# Antibody Fv substitutions against a KTSC domain-containing protein

The target is a KTSC domain-containing protein from Sporomusaceae.

Target sequence: MDKTQNNLKRFSNISYNPTTYVLVITFEDGSSHRHPGISQTTHDALISAPSPEQYYQEQLEKIYPFQKVVK

Starting Fv, numbered sequentially along each chain: VH: QVQLQESGPGLVKPSETLSLTCTVSGGSLSRSFWSWIRQPPGKGLEWIGYIFNYEITYYNPSLKSRVTISVDTAKNQFSLNLNSVTAADTAVYYCARLEFPRNSDSEYGDESPVWGQGTPVTVSS VL: DIVMTQSPLSLPVTPGEPASMSCRSSQSILEDGVEITVDWYLQKPGQSPQLLIYLNSNRASGVSDRFSGSGSGTNFTLKISRVEAEDVGVYYCMQNTGFRATFGPGTKVDIK

A model of the two together, with the target as the first chain:
Amino acid sequence: MDKTQNNLKRFSNISYNPTTYVLVITFEDGSSHRHPGISQTTHDALISAPSPEQYYQEQLEKIYPFQKVVK
Amino acid sequence: QVQLQESGPGLVKPSETLSLTCTVSGGSLSRSFWSWIRQPPGKGLEWIGYIFNYEITYYNPSLKSRVTISVDTAKNQFSLNLNSVTAADTAVYYCARLEFPRNSDSEYGDESPVWGQGTPVTVSS
Amino acid sequence: DIVMTQSPLSLPVTPGEPASMSCRSSQSILEDGVEITVDWYLQKPGQSPQLLIYLNSNRASGVSDRFSGSGSGTNFTLKISRVEAEDVGVYYCMQNTGFRATFGPGTKVDIK
Repeated sequence: MDKTQNNLKRFSNISYNPTTYVLVITFEDGSSHRHPGISQTTHDALISAPSPEQYYQEQLEKIYPFQKVVK
Repeated sequence: QVQLQESGPGLVKPSETLSLTCTVSGGSLSRSFWSWIRQPPGKGLEWIGYIFNYEITYYNPSLKSRVTISVDTAKNQFSLNLNSVTAADTAVYYCARLEFPRNSDSEYGDESPVWGQGTPVTVSS
Repeated sequence: DIVMTQSPLSLPVTPGEPASMSCRSSQSILEDGVEITVDWYLQKPGQSPQLLIYLNSNRASGVSDRFSGSGSGTNFTLKISRVEAEDVGVYYCMQNTGFRATFGPGTKVDIK
């Protein structure tokens, strides 16, 4: 595996609303990404992944649009 | 260049279902907000709903009980069904790819919205 | 749900002069802390709506620098620095920050 992307940000929280399909990823620096349109299946894959942070970076962050929220 | 074109009947009888189709050319039906908006004669724009990622729908709460939006990937189309129509449903119906609701920090930035030409629908006996 | 209002509903203008219109949202922030932003559309007579301004103040590609947007909180403004005849139409503000879209009622701009 190519290790040139070594700034894997760690989560402090994952929040998912299955009624609105909104996934919120909060990082340890206090910033958040708010994703609409995330299916339950996609959320389940994220939380079950061996590395949820790597799964997010590779499978969600670059693919699913999000709003960036800064506290 | 993505282009959208509405198709469907221009006249629908009261109590029946209005069915419209939007054909997308020059792009695919992926991870965008494929939307239906309507405009009654002489009135403003009303958002009906949109579909994201082939299956996730968001509907205007005032219409939700009567609305279904769906995708046909083989035809690169998305469709609107509006049940139990009345004269109040007479409008020009637009399909559109709406802007993603970015804030200033969003990494999504470059997709412009695209609108169809609109198709007039009259609900009349 | 978020209600958008606009004023004035009718705006007679004189070519060459500035014009200004406003949009107000029923709330400034969603339950999860995201602030409301607006997009502005122009619908010229007989045409589909076209995007002018997104995220309160960013001009869409190809839009004249005569158009500018501003605002925050619940109050948003669209300005035209010098009105031209081609600016006639209805201007709508729209938000979809909470992923359910809401249009304002529109400001109809006509030449005096």

Nothing was tested in the laboratory; all structures and effects on binding are a model's predictions.

## CDR-H3 and the neighboring loops

The first mutant, VH Tyr108Thr, was superior to the starting design by the score and became the incumbent. The CDR-H3 tyrosine had hydrogen-bonded to the backbone of target Ile63 and packed against Pro65, whereas threonine only grazed Lys62. Those ring contacts were evidently dispensable, though their loss does not explain the gain.

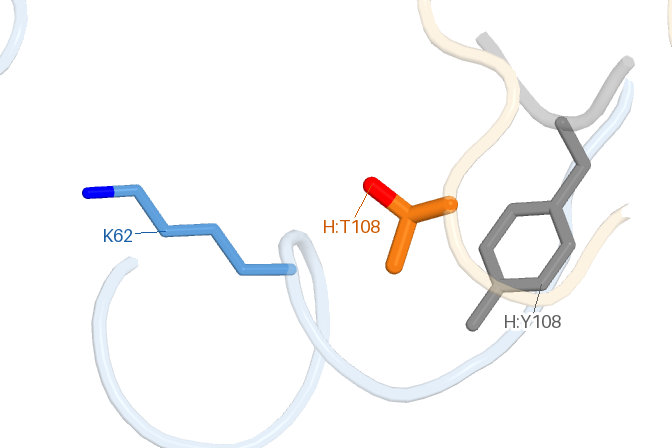
VH Tyr108Thr near target Lys62, with the old binder laid onto the new pose, the old side chain gray, the new one orange and target residues blue. These views use one predicted model apiece and draw its polar contacts as dashes; the text counts only contacts that most of the models share.

VH Pro101Lys/VL Asp32Ser scored as far inferior to the incumbent. Pro101 had made a backbone hydrogen bond to target Gln67, and Asp32 of CDR-L1 a salt bridge to target Arg34. The mutant could not be placed reliably on the target. Either a looser CDR-H3 or the missing negative charge could have been responsible.

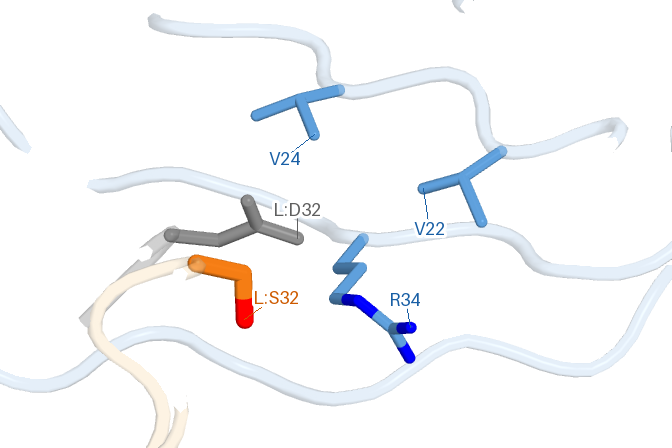
VL Asp32Ser with target Val22, Val24 and Arg34.

VL Leu30Arg was also far inferior. This CDR-L1 leucine had only brushed target Arg34, and arginine found no lasting contact. VH Phe100 lost its packing on target Pro65, and VL Thr97 its backbone bond to target Gln67. A positive charge near Arg34 may have unsettled the surrounding loops.

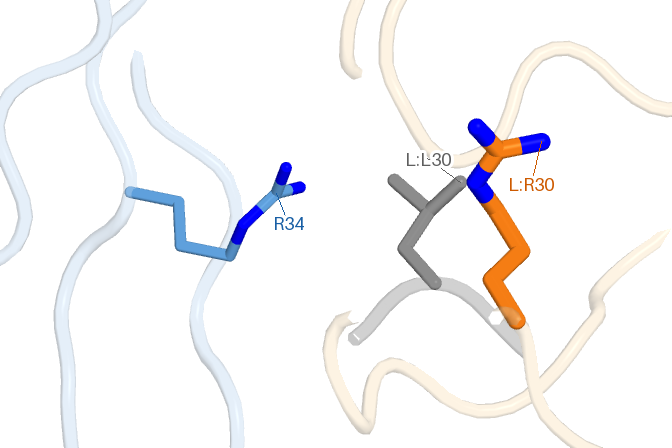
VL Leu30Arg with target Arg34.

By the score, VH Asn103Glu/VL Thr97Trp was far inferior. Glutamate still lay against target Lys68 but lacked asparagine's hydrogen bond to its backbone. In CDR-L3, tryptophan kept the backbone bond to target Arg34 and added packing there, but lost the bond to Gln67. Each position gave up a hydrogen bond, and neither substitution could be blamed alone.

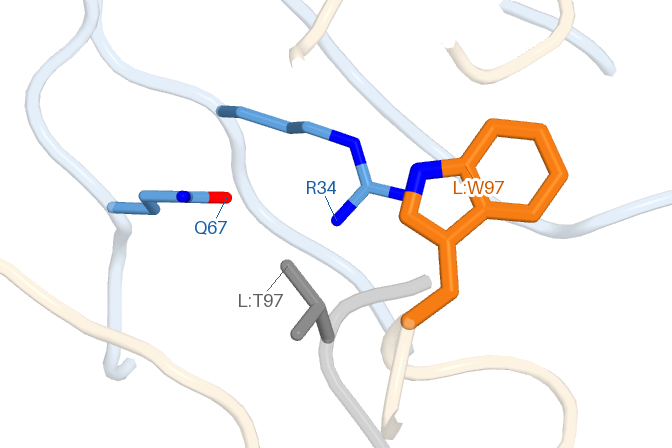
VL Thr97Trp with target Arg34 and Gln67.

The mutant VH Arg31Lys/Phe100Tyr proved far inferior. Arg31 of CDR-H1 had rested on target Ile63 and Tyr64, while Phe100 covered Pro36, Pro65, Phe66 and Gln67. Both substitutions were chemically conservative, yet together they left no dependable model of the complex.

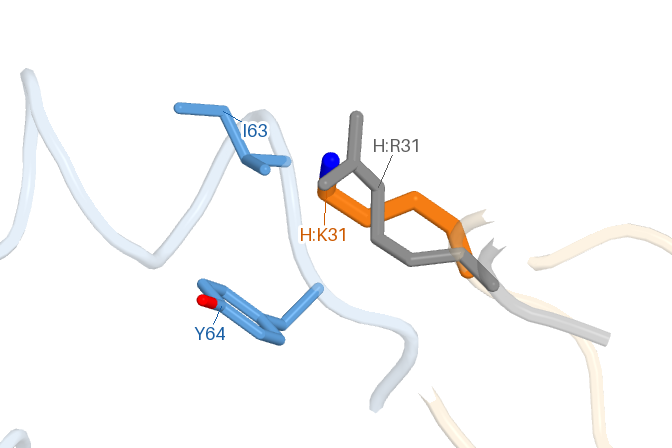
VH Arg31Lys with target Ile63 and Tyr64.

VH Pro101His, on its own, was far inferior by the score. The backbone bond to target Gln67 gave way to an uncertain binding pose. Proline restricts backbone rotation, so it probably helped shape CDR-H3 for that bond.

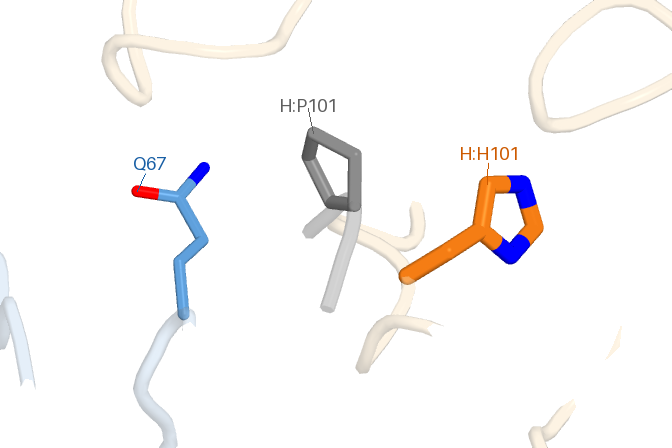
VH Pro101His near target Gln67, with the mutant laid onto the earlier design's pose.

## CDR-H2 and CDR-L3

VH Ile56Ala came out far inferior. The CDR-H2 isoleucine had packed against target Tyr21, Gly37 and Ser39, and with alanine no trustworthy pose emerged. A lone methyl group was probably too small to cover this patch.

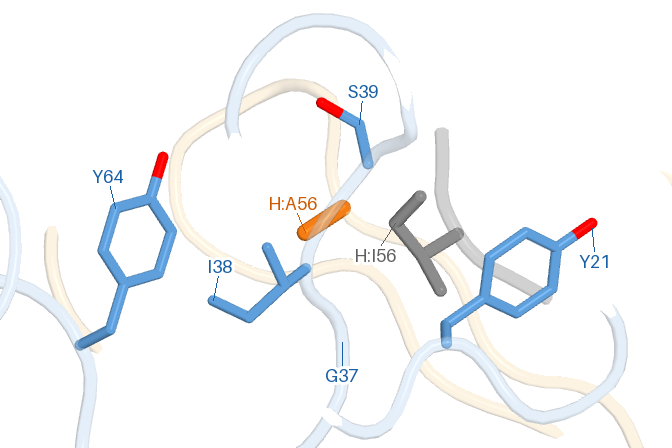
VH Ile56Ala with target Tyr21, Gly37, Ile38, Ser39 and Tyr64.

VH Ile56Val/VL Phe99Tyr was superior by the score and became the incumbent. Valine retained isoleucine's contacts, suggesting that a branched hydrophobic group sufficed where alanine had not. In CDR-L3, Phe99 had by then been resting on target Thr20, and tyrosine reached Val22 as well. VL Thr97 lost its backbone bond to target Gln67. The gain belonged to the pair, since neither substitution was tried alone.

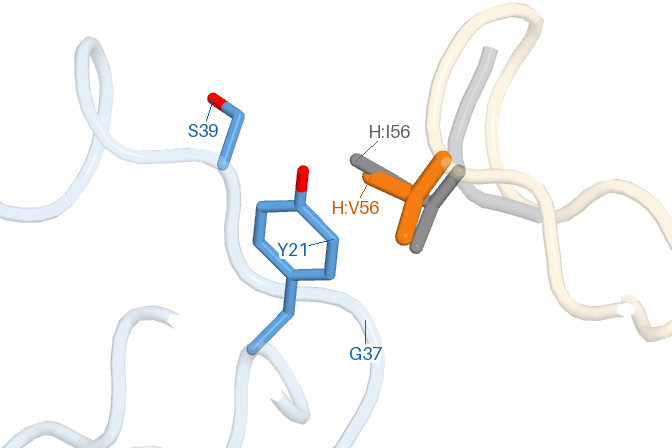
VH Ile56Val with target Tyr21, Gly37 and Ser39.

The score rated VH Phe52Tyr inferior. Phenylalanine had spanned target Gly37, Tyr64 and Pro65, but tyrosine held only Gly37. VH Arg31 gained a bond to the target Ile63 backbone, while VH Asn53 lost its hydrogen bond to Tyr64 and VH Val56 its contact with Ser39. The added hydroxyl probably fitted poorly, displacing the ring and its neighbors.

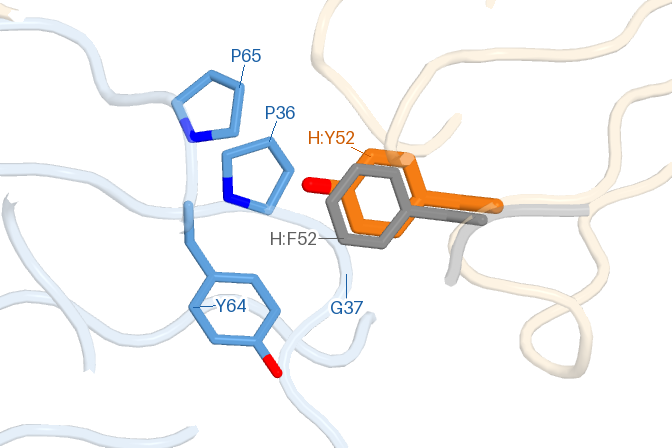
VH Phe52Tyr with target Pro36, Gly37, Tyr64 and Pro65.

## Around target Arg34, Ser39 and Gln67

VL Val34Asp was far inferior to the incumbent. The CDR-L1 valine had packed against target Arg34 and Val69. Aspartate formed a salt bridge with Arg34 but left Val69, and packing also disappeared between VH Phe100 and target Pro65 and between VL Asp32 and target Val24. The new ion pair apparently could not repay the lost nonpolar contact and the crowding of acids in this loop.

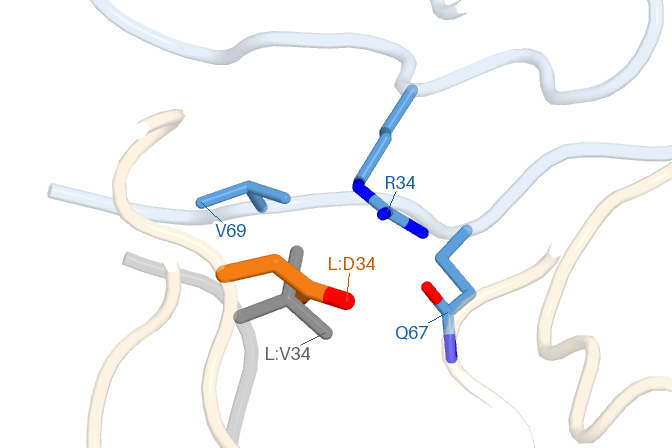
VL Val34Asp with target Arg34, Gln67 and Val69.

VH Glu55Asp left the score essentially unchanged and was not kept. The CDR-H2 glutamate had hydrogen-bonded to target Ser39, while the shorter aspartate made no persistent contact. That bond seemed to contribute little, perhaps because water could replace it.

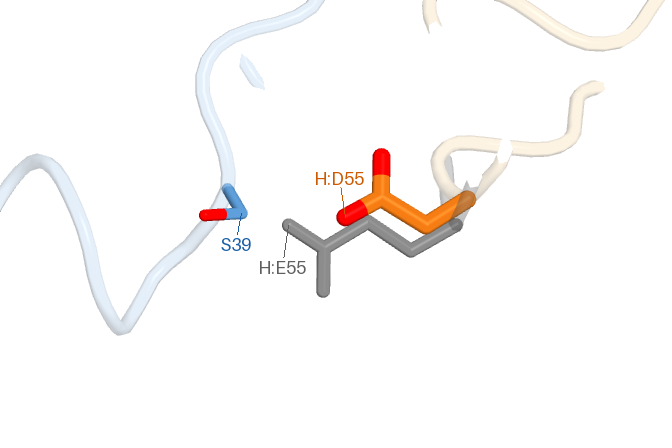
VH Glu55Asp with target Ser39.

VH Phe100Trp scored as inferior. Tryptophan kept target Pro36, Pro65 and Gln67 but lost Phe66. VH Pro101 also lost its backbone bond to target Gln67, and VH Asn103 its packing there. The larger ring probably nudged CDR-H3 out of alignment with this strand.

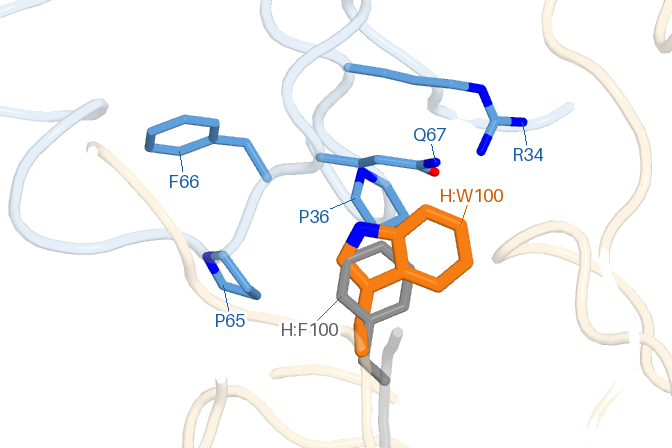
VH Phe100Trp with target Arg34, Pro36, Pro65, Phe66 and Gln67.

VL Thr97Tyr was likewise inferior. The backbone bond to target Arg34 survived, but the ring added no packing, and VL Asp32 lost contact with target Val24. Together with the earlier tryptophan mutant, this suggested that aromatic bulk brought no benefit at a position that bonded through its backbone.

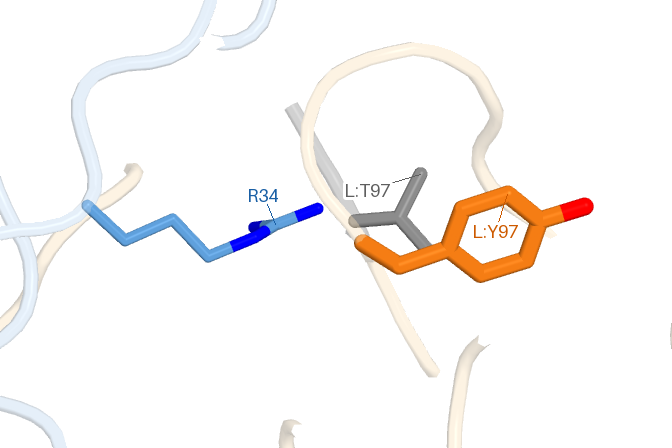
VL Thr97Tyr with target Arg34.

For VH Pro101Met/VL Glu31Asp, the score was inferior. Methionine packed on target Pro36, Phe66 and Gln67 but gave up proline's backbone bond, and neighboring Phe100 lost target Pro65 and Phe66. In CDR-L1, aspartate dropped glutamate's faint contact with target Arg34. The pairing prevented firm attribution, but every mutant lacking Pro101 had been inferior, consistent with a role in shaping the loop.

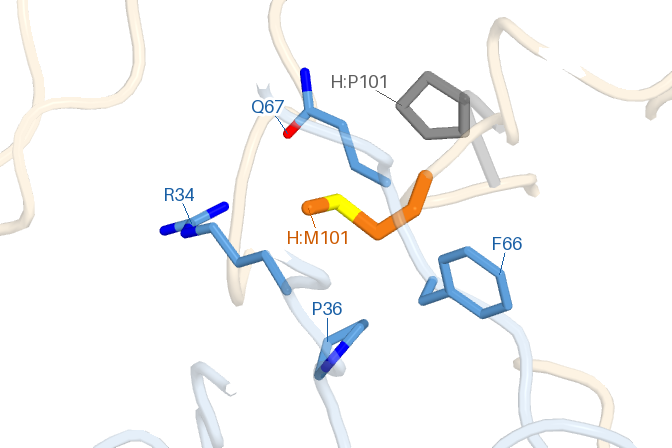
VH Pro101Met with target Arg34, Pro36, Phe66 and Gln67.

VH Phe100Tyr/VL Tyr99Asp was inferior by the score. The VH tyrosine hydrogen-bonded to the target Pro36 backbone and packed on Pro36, Tyr64 and Pro65, leaving Phe66 and Gln67. VH Pro101 lost its bond to Gln67. The VL aspartate abandoned target Thr20 and Val22, a surface that a small charged group would be expected to cover poorly. New CDR-L1 contacts with target Val70 did not compensate.

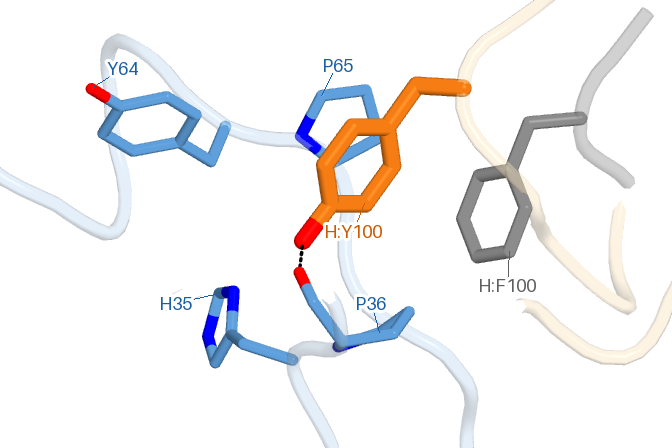
VH Phe100Tyr near target His35, Pro36, Tyr64 and Pro65, with the old binder laid onto the new pose.

## Near target Thr20, Gly37 and Lys68

VH Tyr58Met was superior by the score and became the incumbent. The CDR-H2 tyrosine had hydrogen-bonded to the backbones of target Thr20 and Gly37 and packed on Thr20 and Tyr21. Methionine kept only the packing, and VL Val34 lost contact with target Val69. A flexible nonpolar chain may have fitted more comfortably, though the contacts alone did not explain the gain.

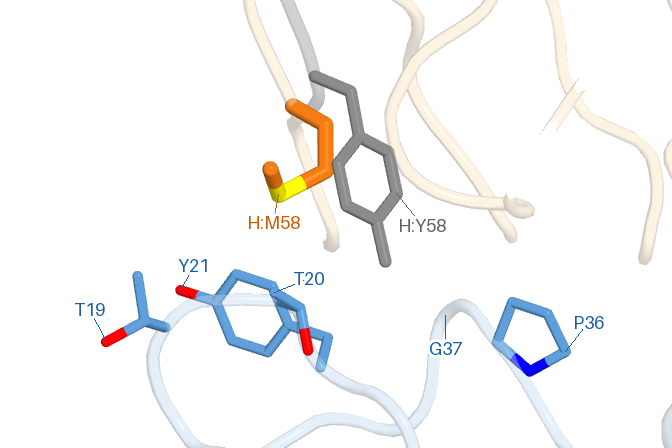
VH Tyr58Met with target Thr19, Thr20, Tyr21, Pro36 and Gly37.

The mutant VH Phe52Trp/Asp105Ile was far inferior. Tryptophan preserved the packing on target Gly37, Tyr64 and Pro65 and added a hydrogen bond to the Gly37 backbone. In CDR-H3, isoleucine lost aspartate's slight contact with target Lys68. These contacts did not account for so large a drop; ring bulk or the lost charge might have contributed.

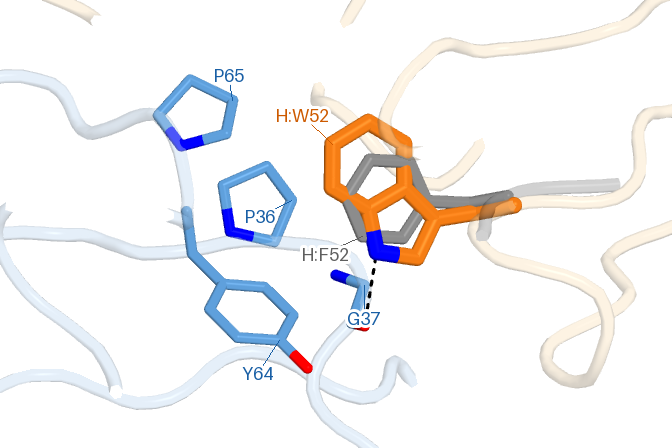
VH Phe52Trp with target Pro36, Gly37, Tyr64 and Pro65.

VH Asp105Glu was about level with the incumbent by the score and was not adopted. The longer side chain packed on target Phe66 and Lys68 and formed a salt bridge with the lysine. VL Val34 regained target Val69, but VH Phe100 lost Gln67, so gains and losses may have cancelled.

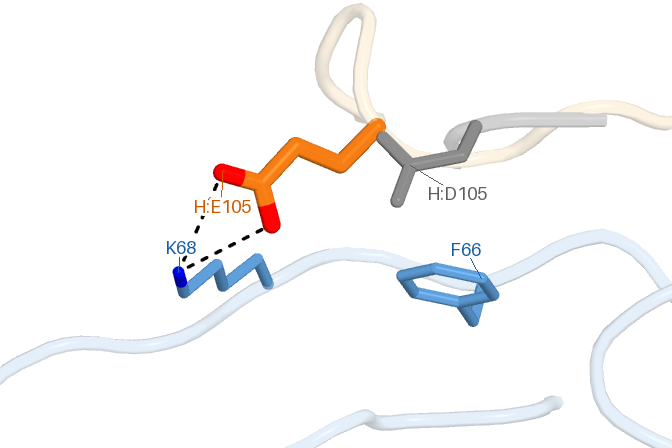
VH Asp105Glu with target Phe66 and Lys68.

## The assembled interface

The best design carried VH Ile56Val/Tyr58Met/Tyr108Thr and VL Phe99Tyr. It was far superior to the starting design by the score, and its interface was predicted with confidence.

Final Fv: VH: QVQLQESGPGLVKPSETLSLTCTVSGGSLSRSFWSWIRQPPGKGLEWIGYIFNYEVTMYNPSLKSRVTISVDTAKNQFSLNLNSVTAADTAVYYCARLEFPRNSDSETGDESPVWGQGTPVTVSS VL: DIVMTQSPLSLPVTPGEPASMSCRSSQSILEDGVEITVDWYLQKPGQSPQLLIYLNSNRASGVSDRFSGSGSGTNFTLKISRVEAEDVGVYYCMQNTGYRATFGPGTKVDIK

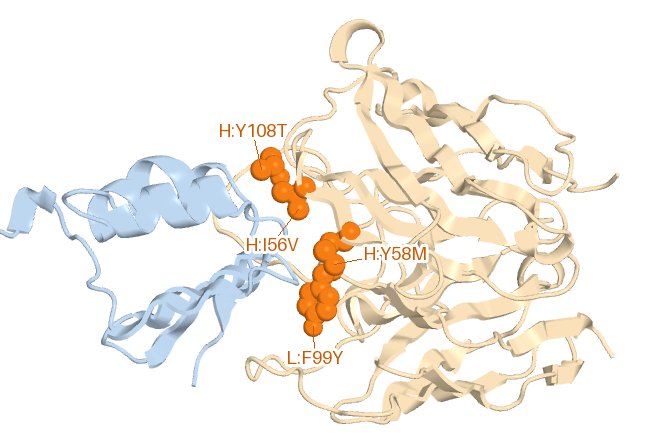
The whole final complex, with the target pale blue, the binder pale orange and side chains that differ from the start shown as orange spheres.

The predictions favored phenylalanine at VH 52 and VH 100, covering target Pro36, Gly37 and the stretch from Tyr64 to Gln67. Beside them, VH Pro101 and Asn103 supplied hydrogen bonds involving the backbone at target Gln67 and Lys68. The patch around target Thr20, Tyr21 and Val22 suited a branched hydrophobic residue at VH 56, methionine at VH 58 and tyrosine at VL 99. Target Arg34 was best met by acidic VL Asp32, nonpolar VL Val34 and the backbone of a small VL Thr97. At VH 108, threonine was preferred to tyrosine.

The predictions disfavored enlarging the two phenylalanines, replacing VH Pro101, trimming VH 56 to alanine, putting an aromatic ring at VL 97, and introducing arginine at VL 30 or aspartate at VL 34. Extra hydrogen bonds and salt bridges did not by themselves improve predicted binding, and the favored designs kept the central packing intact.